An arginine projecting from a loop marks the site on this target, a nucleotidyltransferase family protein. Nearby lie a second, largely hydrophobic loop and several acidic side chains. The binder is an antibody Fv, with heavy-chain residues marked HC and light-chain residues LC. Unmarked residues belong to the target, and numbering is sequential along each chain. All structures and changes in binding described here are computed, and none is measured.

Target sequence: MSEEMKELYRQIAKIGRQYGAAKVVLYGSRARGDNRQRSDIDLAIYGIDDRGRQAQLAQAIEDLPTLLDFDLVFVRADTDPKLLQNIEKDGVSLMSKYEEKRDK

Starting Fv: VH: QVQLQQSGAELVKPGASVKLSCKASGYFLSDNRTQWVKQRPGQGLEWIGEISDSKGRINYNQKFKGKATLTVDTSSSTAYMQLSSLTSEDSAVYYCANVDFYDLYWGQGTTLTVSS VL: DVVMTQTPLSLPVSLGDQASISCRSSQSLLTPNTKAKLHWYLQKPGQSPKLLIYKAFYRTSGVPDRFSGSGSGTDFTLKISRVEAEDLGVYFCSQSTRDDYTFGGGTKLEIK

Folding the sequences together gives this model.
């Protein structure tokens, strides 16, 4: 994983914390490690139900300095069960309020 | 470092079809987006469409629906655009482009001439 | 459909001048509702276009800092602080979403 991607994931985690997400999960090919350099960045965001805050978080992500596309899902009780299964199987947490720090 | 190599110039008759290619080197096209753009002489740029092979997503400019068909062969890292029912209005330089983290890479262009 | 209008159509300059190119969209860009992005390209004679500025503000690799983008809403500007010979050509703006791309008509930057 490139240094640009590592910094990007760090910025995504920071944005998740700033907007009060419970968890931000990378999933799809990038989480599995079978992606190409130009693959989309698939993110599942937990714990934000307010539409306004969802829009603000999405805007902050879309403003990040990359041409790669983001696919954001704000997880709800009625989120597609197949998608939830894939996230649970392959997902990599970028931030979680229940794991306060990654730096050890 | 991505390079896009487009197929050579084509001279075709009205009513025919042509298939233009765009081969990426250095990467596979899986989960990539390939865009196609038309430029007639002395004119601006027209977006034709985009193909992303991650979920088979294809988006066309309404103007080019029925005219252009976009496909990808991931085993050869090659995107294709077929243009059908050619007329003189289809004579143009056609570009492919592919996205990277910080940049958009363009092919060298393919000149299509539809002779009357 | 989003219409992108560039002004001027032709911009004659002397080397070393500051140049400013305007792009106006028929709909507001860079908002959460539209998610539309604004880009700037240069096409030199006989060459394919090259992306210079993406998301209105960010320079791509190798683009010198004399190029800057600004703007919001419907009005966007590309500035070149000191024009060099390598900067001559036709500049295009575009808006893009996942489903739609629209280009401006172009601005030719040329020597007086």
């Amino acid at each position: 994983m490139s240094e640009e991607m590592k910094e990007l994931y760090r910025q995504i985690a920071k944005i998740g914390r700033q907007y009060g997400a419970a968890k931000v999960v990378l999933y799809g090919s990038r989480a599995r490690g079978d992606n190409r350099q130009r693959s989309d960045i698939d993110l599942a965001i937990y714990g934000i139900d307010d539409r306004g805050r969802q829009a603000q978080l999405a805007q902050a992500i879309e403003d990040l300095p990359t041409l790669l596309d983001f696919d954001l899902v704000f997880v709800r009780a009625d989120t597609d069960p197949k998608l939830l299964q894939n996230i649970e199987k392959d997902g990599v947490s970028l931030m979680s309020k229940y794991e306060e720090k990654r730096d050890k | 470092q991505v390079q896009l190599q487009q197929s050579g110039a084509e001279l075709v008759k009205p009513g025919a079809s042509v298939k233009l290619s765009c081969k990426a080197s250095g990467y596979f096209l899986s989960d990539n987006r390939t865009q196609w753009v038309k430029q007639r002489p002395g004119q601006g740029l027209e977006w034709i469409g985009e193909i992303s092979d991650s979920k088979g997503r294809i988006n066309y400019n309404q103007k080019f629906k029925g005219k252009a068909t976009l496909t990808v062969d991931t085993s050869s890292s090659t995107a294709y655009m077929q243009l059908s029912s050619l007329t003189s209005e289809d004579s143009a330089v056609y570009y492919c482009a592919n996205v990277d983290f910080y940049d958009l890479y363009w092919g060298q262009g393919t000149t299509l001439t539809v002779s009357s | 459909d989003v219409v992108m209008t560039q002004t001027p159509l032709s911009l004659p300059v002397s080397l070393g001048d500051q140049a400013s190119i305007s792009c106006r969209s028929s709909q507001s860009l860079l908002t959460p509702n539209t998610k539309a992005k604004l880009h700037w390209y240069l096409q030199k004679p006989g060459q394919s276009p090259k992306l210079l500025i993406y998301k209105a503000f960010y320079r791509t690799s190798g683009v010198p800092d004399r190029f800057s983008g600004s703007g919001s809403g419907t009005d966007f500007t590309l500035k070149i602080s000191r024009v060099e010979a390598e900067d001559l050509g036709v500049y295009f703006c575009s808006q893009s979403t996942r489903d739609d791309y629209t280009f401006g008509g172009g601005t030719k930057l040329e020597i007086k």

In the starting model, the arginine, R38, forms a salt bridge with HC D100 and lies against HC Y27 and HC N32. HC F101 and LC Y54 meet the loop running from P65 to L68, while HC R33 and LC R98 pair with target aspartates. Each mutant is compared with the parent, the best design up to that point.

LC Y54W comes out behind in the prediction. The framework tyrosine lies against P65, T66 and L67 and hydrogen-bonds to the P65 backbone. The mutant cannot be placed with confidence, but tryptophan plausibly fits less well, being larger and lacking the hydroxyl.

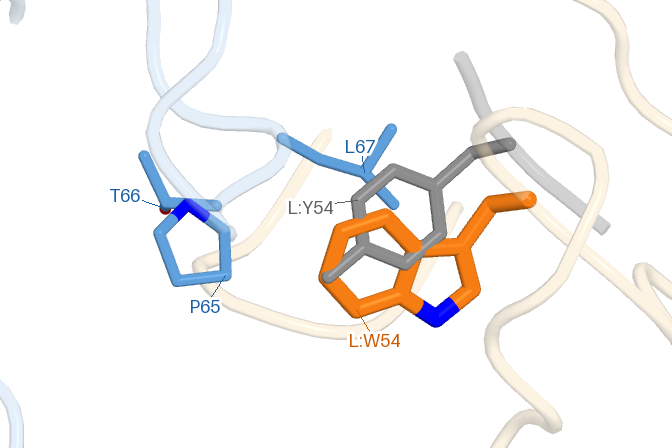
LC Y54W beside P65, T66 and L67, with the old side chain gray, the new one orange and target residues blue. In every panel, a dashed line is a polar contact in that particular model; the text goes by what most predictions agree on, which may be fewer bonds.

With HC F101V, predicted affinity rises. At this CDR-H3 position, phenylalanine contacts E4, M5, L8, T66 and L68. Valine retains only the M5 and L68 packing but preserves the backbone hydrogen bonds to T66 and L67. The pose shifts, bringing HC Y102 against P65 and breaking a backbone bond from HC V99 to R38. A compact hydrophobic side chain may let the loop settle more comfortably. This mutant becomes the parent.

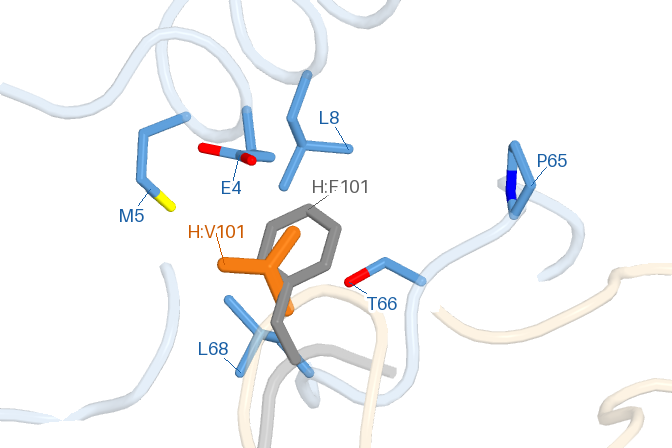
HC F101V with E4, M5, L8, P65, T66 and L68.

HC D53Y with LC T34G comes out far behind in the prediction. Neither position holds a steady contact before or after. The pose moves and even gains packing on R38 and D69, so the contacts do not explain the loss.

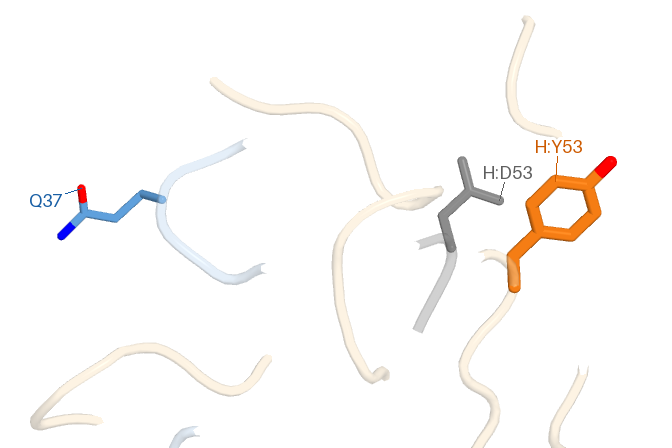
HC D53Y with Q37.

For LC K35A, predicted affinity falls sharply. The CDR-L1 lysine only grazes Q59 and D63, and alanine just brushes D63. In the shifted pose, HC D31 gains a salt bridge with R36 while HC V101 leaves M5. Losing a positive charge near an acidic helix may contribute, although such faint contacts hardly account for the drop.

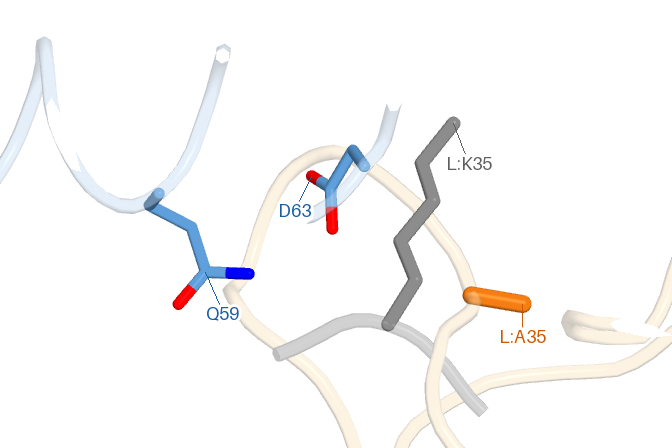
LC K35A with Q59 and D63.

Combining HC S54L and HC V101L lowers predicted affinity steeply. The serine sits at the margin of Q37 and S39, and the valine rests on M5 and L68. Both replacements add bulk, but no reliable complex emerges, and their effects cannot be separated.

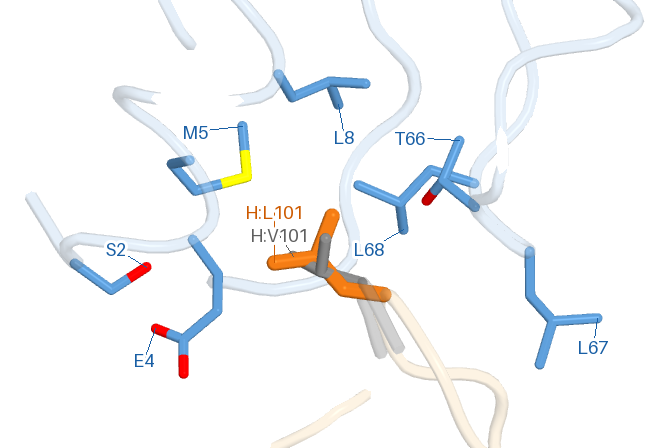
HC V101L with E4, M5, L8 and T66 to L68.

HC V99W plus LC Y58F also ends far behind in the prediction. In the parent, the valine touches L67 and the tyrosine touches P65. A large indole could crowd the former contact, and phenylalanine removes a hydroxyl at the latter. The pose is too uncertain to test either idea.

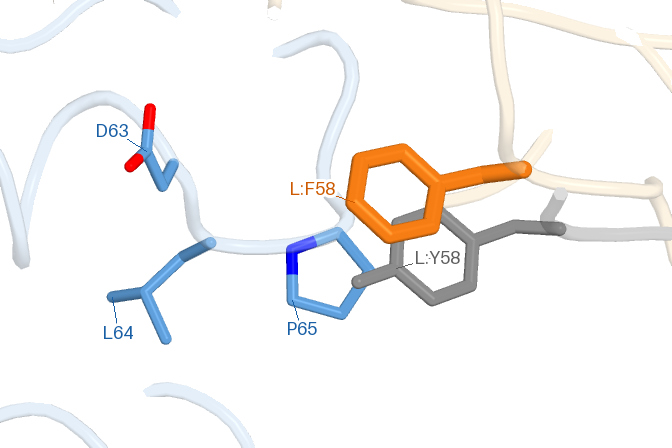
LC Y58F with D63, L64 and P65.

HC D53A together with LC K35A gives a large fall in predicted affinity. The aspartate has no lasting contact, the lysine only marginal ones, and the mutant has no dependable pose. LC K35A is already costly alone, so this says little about HC D53A.

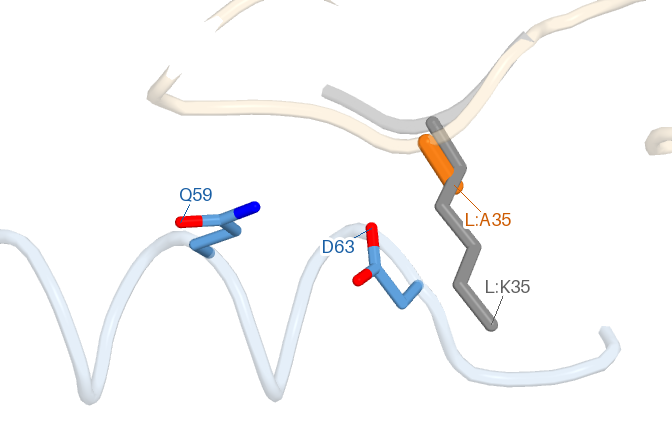
LC K35A near Q59 and D63.

Pairing LC T34I with LC Y54W leaves the mutant far behind in the prediction. The threonine makes no steady contact, while the tyrosine again gives up its place along P65 to L67. As with LC Y54W alone, the placement is unreliable.

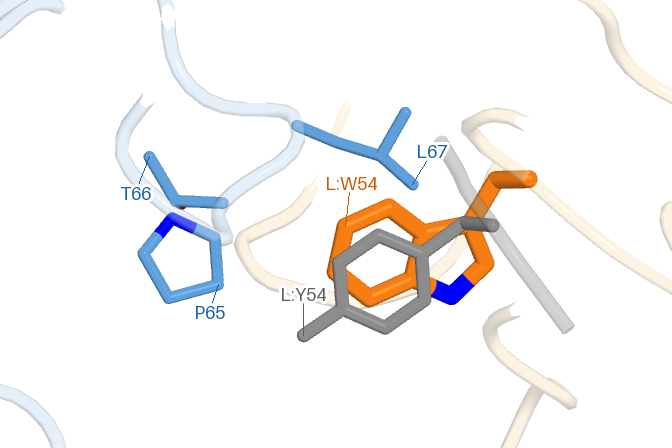
LC Y54W alongside P65, T66 and L67.

With HC V101P and HC D103N, predicted affinity falls. Proline keeps valine's packing on M5 and L68 and its backbone bonds, and asparagine, like aspartate, hardly reaches L67. The pose shifts, however, and HC R33 loses a hydrogen bond to the L67 backbone. Either a stiffer loop or the missing charge could be responsible.

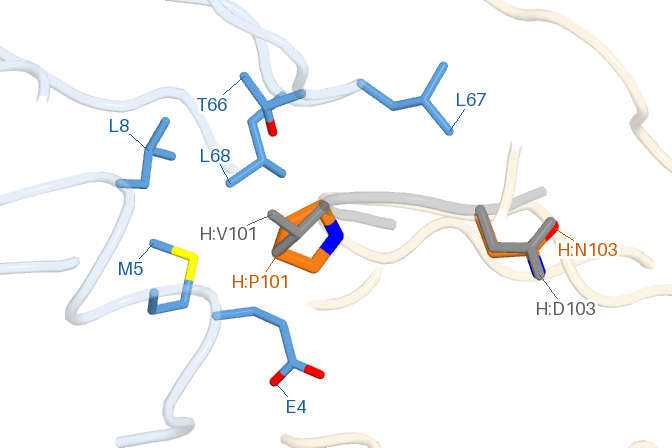
HC V101P and HC D103N with E4, M5, L8 and T66 to L68.

HC D53P alone sends predicted affinity down sharply. The aspartate has no steady target partner, and the mutant yields no trustworthy pose. Since every mutant replacing this residue fares poorly, it may help shape CDR-H2, though only this one isolates the position.

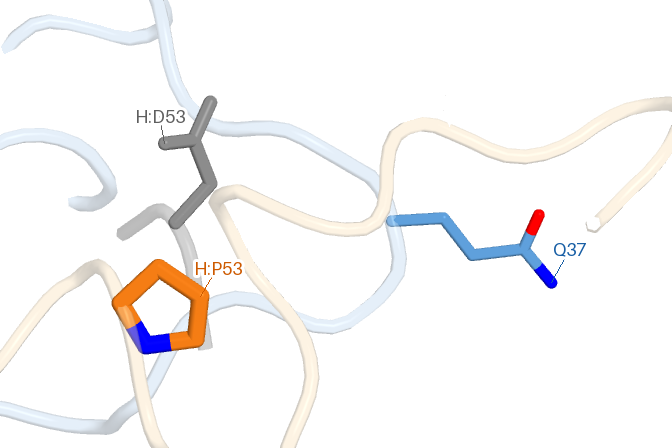
HC D53P near Q37.

HC R57Y with LC L30V comes out ahead in the prediction. The CDR-H2 arginine makes no steady contact, whereas tyrosine lies against Q37 and R38. An aromatic ring plausibly suits this basic loop better than another positive charge. LC Y101 also gains packing on R38, LC S96 a backbone bond to it, and HC K55 a bond to the S39 backbone, while HC R33 loses its bond to L67. LC position 30 makes no steady contact in either form, but an indirect contribution remains possible. Both mutations are carried forward.

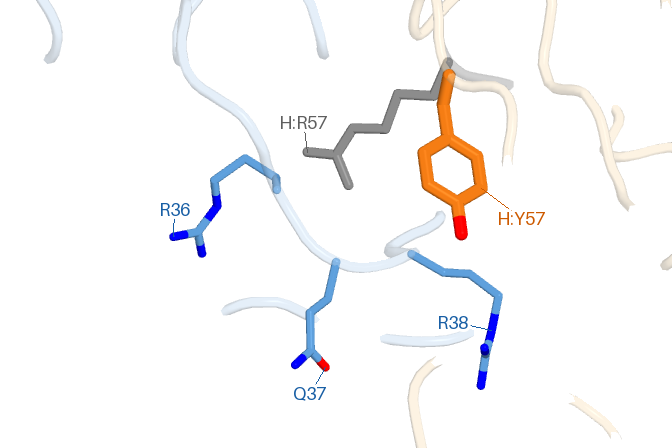
HC R57Y with R36, Q37 and R38, the old binder being laid onto the new pose.

LC D99S leaves predicted affinity essentially unchanged. Both residues only skim R38, suggesting that this CDR-L3 charge adds little. The bond from HC K55 to S39 disappears without evident cost, and the parent stays.

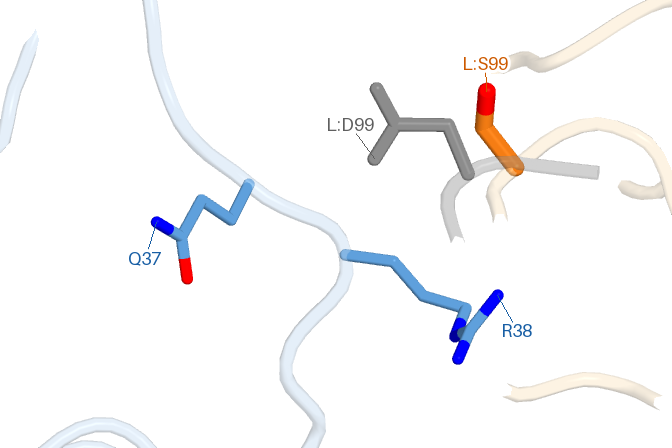
LC D99S with Q37 and R38.

HC D103G plus LC Y101T falls behind in the prediction. The tyrosine both packs against R38 and hydrogen-bonds to it, whereas the short threonine scarcely reaches it. That is a likely cause, although glycine at HC position 103, still marginal to L67, could also loosen CDR-H3.

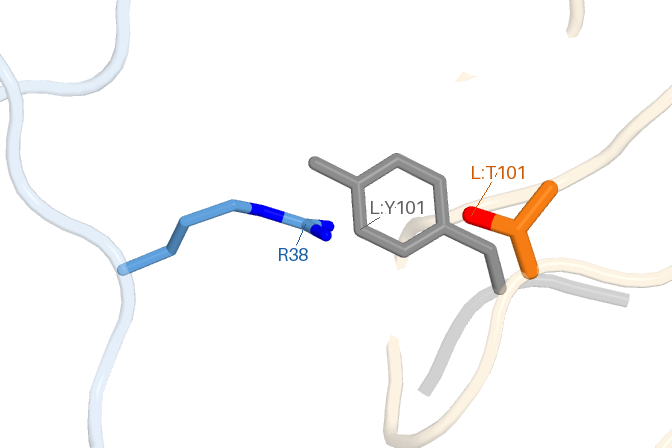
LC Y101T with R38.

For HC D100A with LC N33T, predicted affinity rises. The aspartate no longer has its original salt bridge and only brushes L67 and L68, as does alanine. Removing an unpaired charge beside leucines may help. The LC mutation trades packing on A58 for a faint touch on E62. Elsewhere, HC R33 gains packing on D40 and HC K55 loses its bond to S39. Neither mutation is tested alone, and both enter the parent.

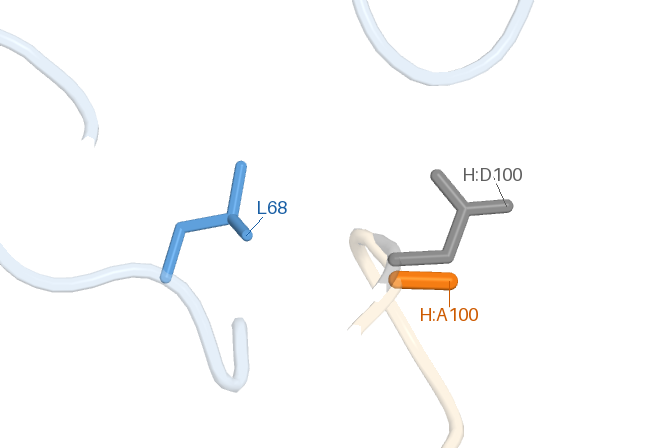
HC D100A with L68.

HC V101W with HC Y102N comes out behind in the prediction. Tryptophan keeps the backbone bonds, exchanges L8 for L68 and adds a hydrogen bond to the E4 backbone. Asparagine surrenders the tyrosine's packing on E4 and P65, and HC R33 and HC K55 lose contacts with D40. Added bulk, the missing ring or both may be at fault.

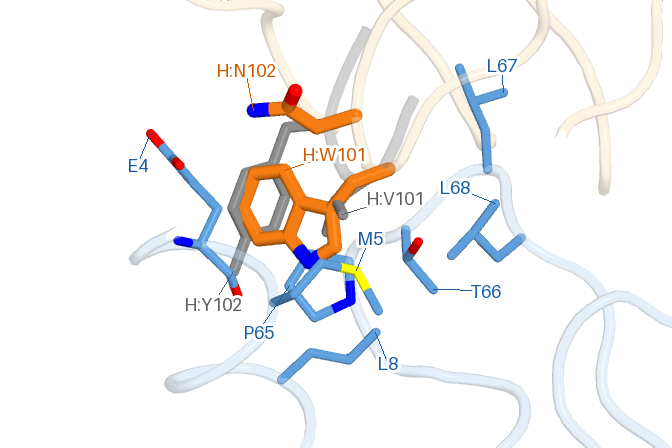
HC V101W and HC Y102N with E4, M5, L8 and P65 to L68.

LC T34K with LC K35A is level with the parent in the prediction. By now LC K35 packs on Q59 and forms a salt bridge with D63. Alanine gives these up but makes a backbone bond to E62, and the new lysine, unlike threonine, packs on E62. LC R98 loses a backbone bond to R38. The relocated charge may compensate, although the parent also differs from that of the earlier alanine mutants. Neither mutation is kept.

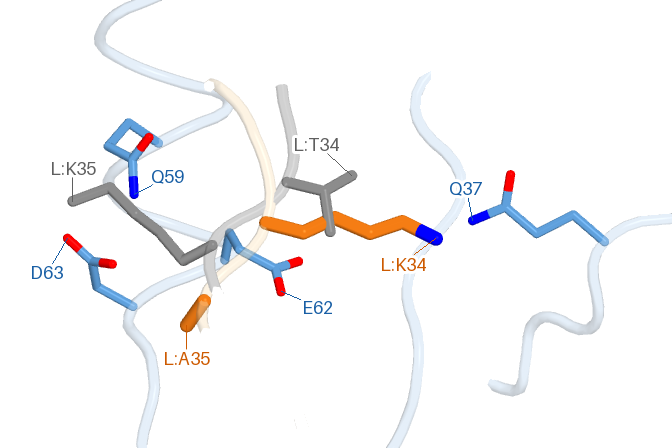
LC K35A and LC T34K with Q37, Q59, E62 and D63.

HC G56D and HC Y102F together make no clear difference to predicted affinity. Aspartate loses glycine's slight touch on N35, and HC R33 no longer packs on D40. Phenylalanine preserves the packing on E4 and P65, suggesting that the ring matters more than its hydroxyl. The parent is retained.

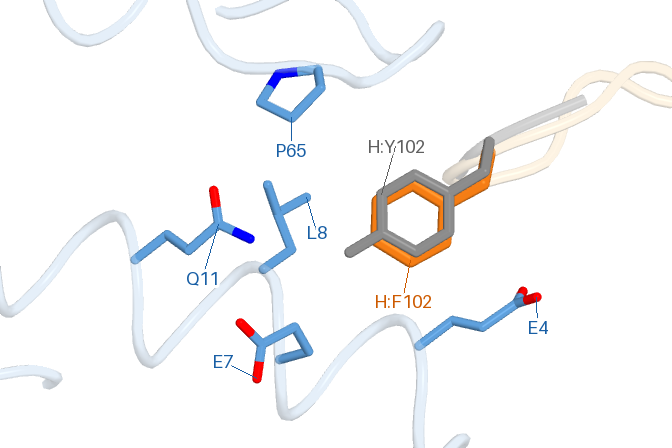
HC Y102F with E4, E7, L8, Q11 and P65.

With HC G56D and LC T33G, predicted affinity holds steady. Here the aspartate rests against R30 without forming a salt bridge, and glycine swaps a marginal contact with E62 for equally slight ones with Q59 and D63. Both positions appear peripheral, and the parent is unchanged.

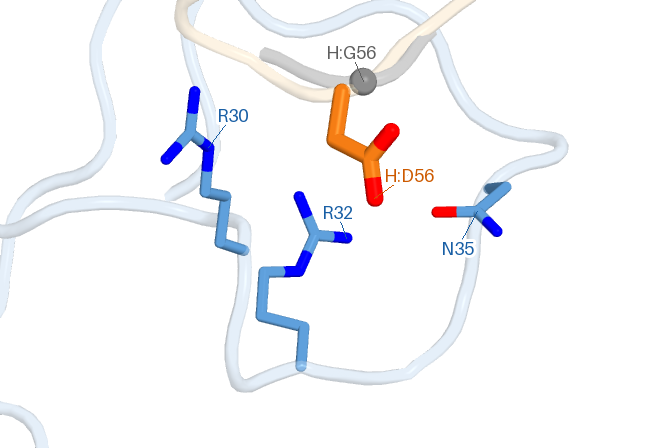
HC G56D with R30, R32 and N35.

The best design carries HC R57Y, HC D100A, HC F101V, LC L30V and LC N33T. It comes out far ahead of the start in the prediction, with an interface modelled at moderate confidence.

Final Fv: VH: QVQLQQSGAELVKPGASVKLSCKASGYFLSDNRTQWVKQRPGQGLEWIGEISDSKGYINYNQKFKGKATLTVDTSSSTAYMQLSSLTSEDSAVYYCANVAVYDLYWGQGTTLTVSS VL: DVVMTQTPLSLPVSLGDQASISCRSSQSLVTPTTKAKLHWYLQKPGQSPKLLIYKAFYRTSGVPDRFSGSGSGTDFTLKISRVEAEDLGVYFCSQSTRDDYTFGGGTKLEIK

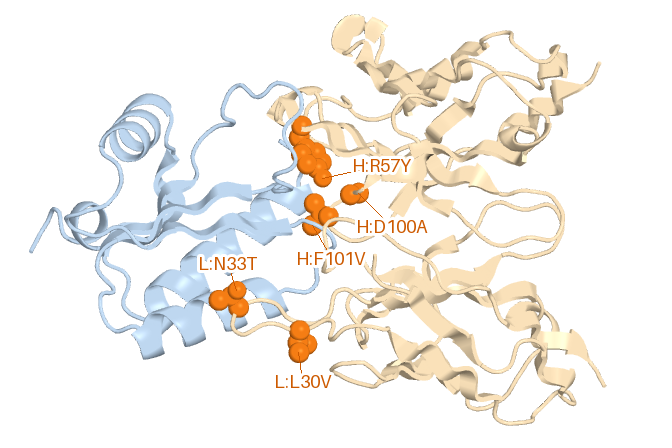
The final complex, with the target pale blue, the binder pale orange and side chains that differ from the start shown as orange spheres.

Overall, the predictions favor tyrosines around R38, at HC position 57 and LC position 101, supported by backbone bonds from LC S96 and LC R98. Along P65 to L68, they favor a compact valine at HC position 101 with its backbone bonds intact, an aromatic ring at HC position 102 and tyrosine at LC position 54. LC K55 and LC Y58 add hydrogen bonds to the target backbone between E62 and T66, and alanine appears to suit HC position 100.

The acidic residues are met by positive side chains: HC R33 pairs with D40 and D69, HC K55 with D42, LC K35 with D63, and LC K37 with E62 and D69. Such charges need careful placement, since HC R33 and LC K37 also sit close to R38, and HC K65 close to R36. The predictions argue against tryptophan at LC position 54, replacing HC D53, and removing LC K35 without a neighboring lysine. Paired mutations also suggest avoiding extra bulk at HC positions 99 and 101 and loss of the rings that contact R38 and P65.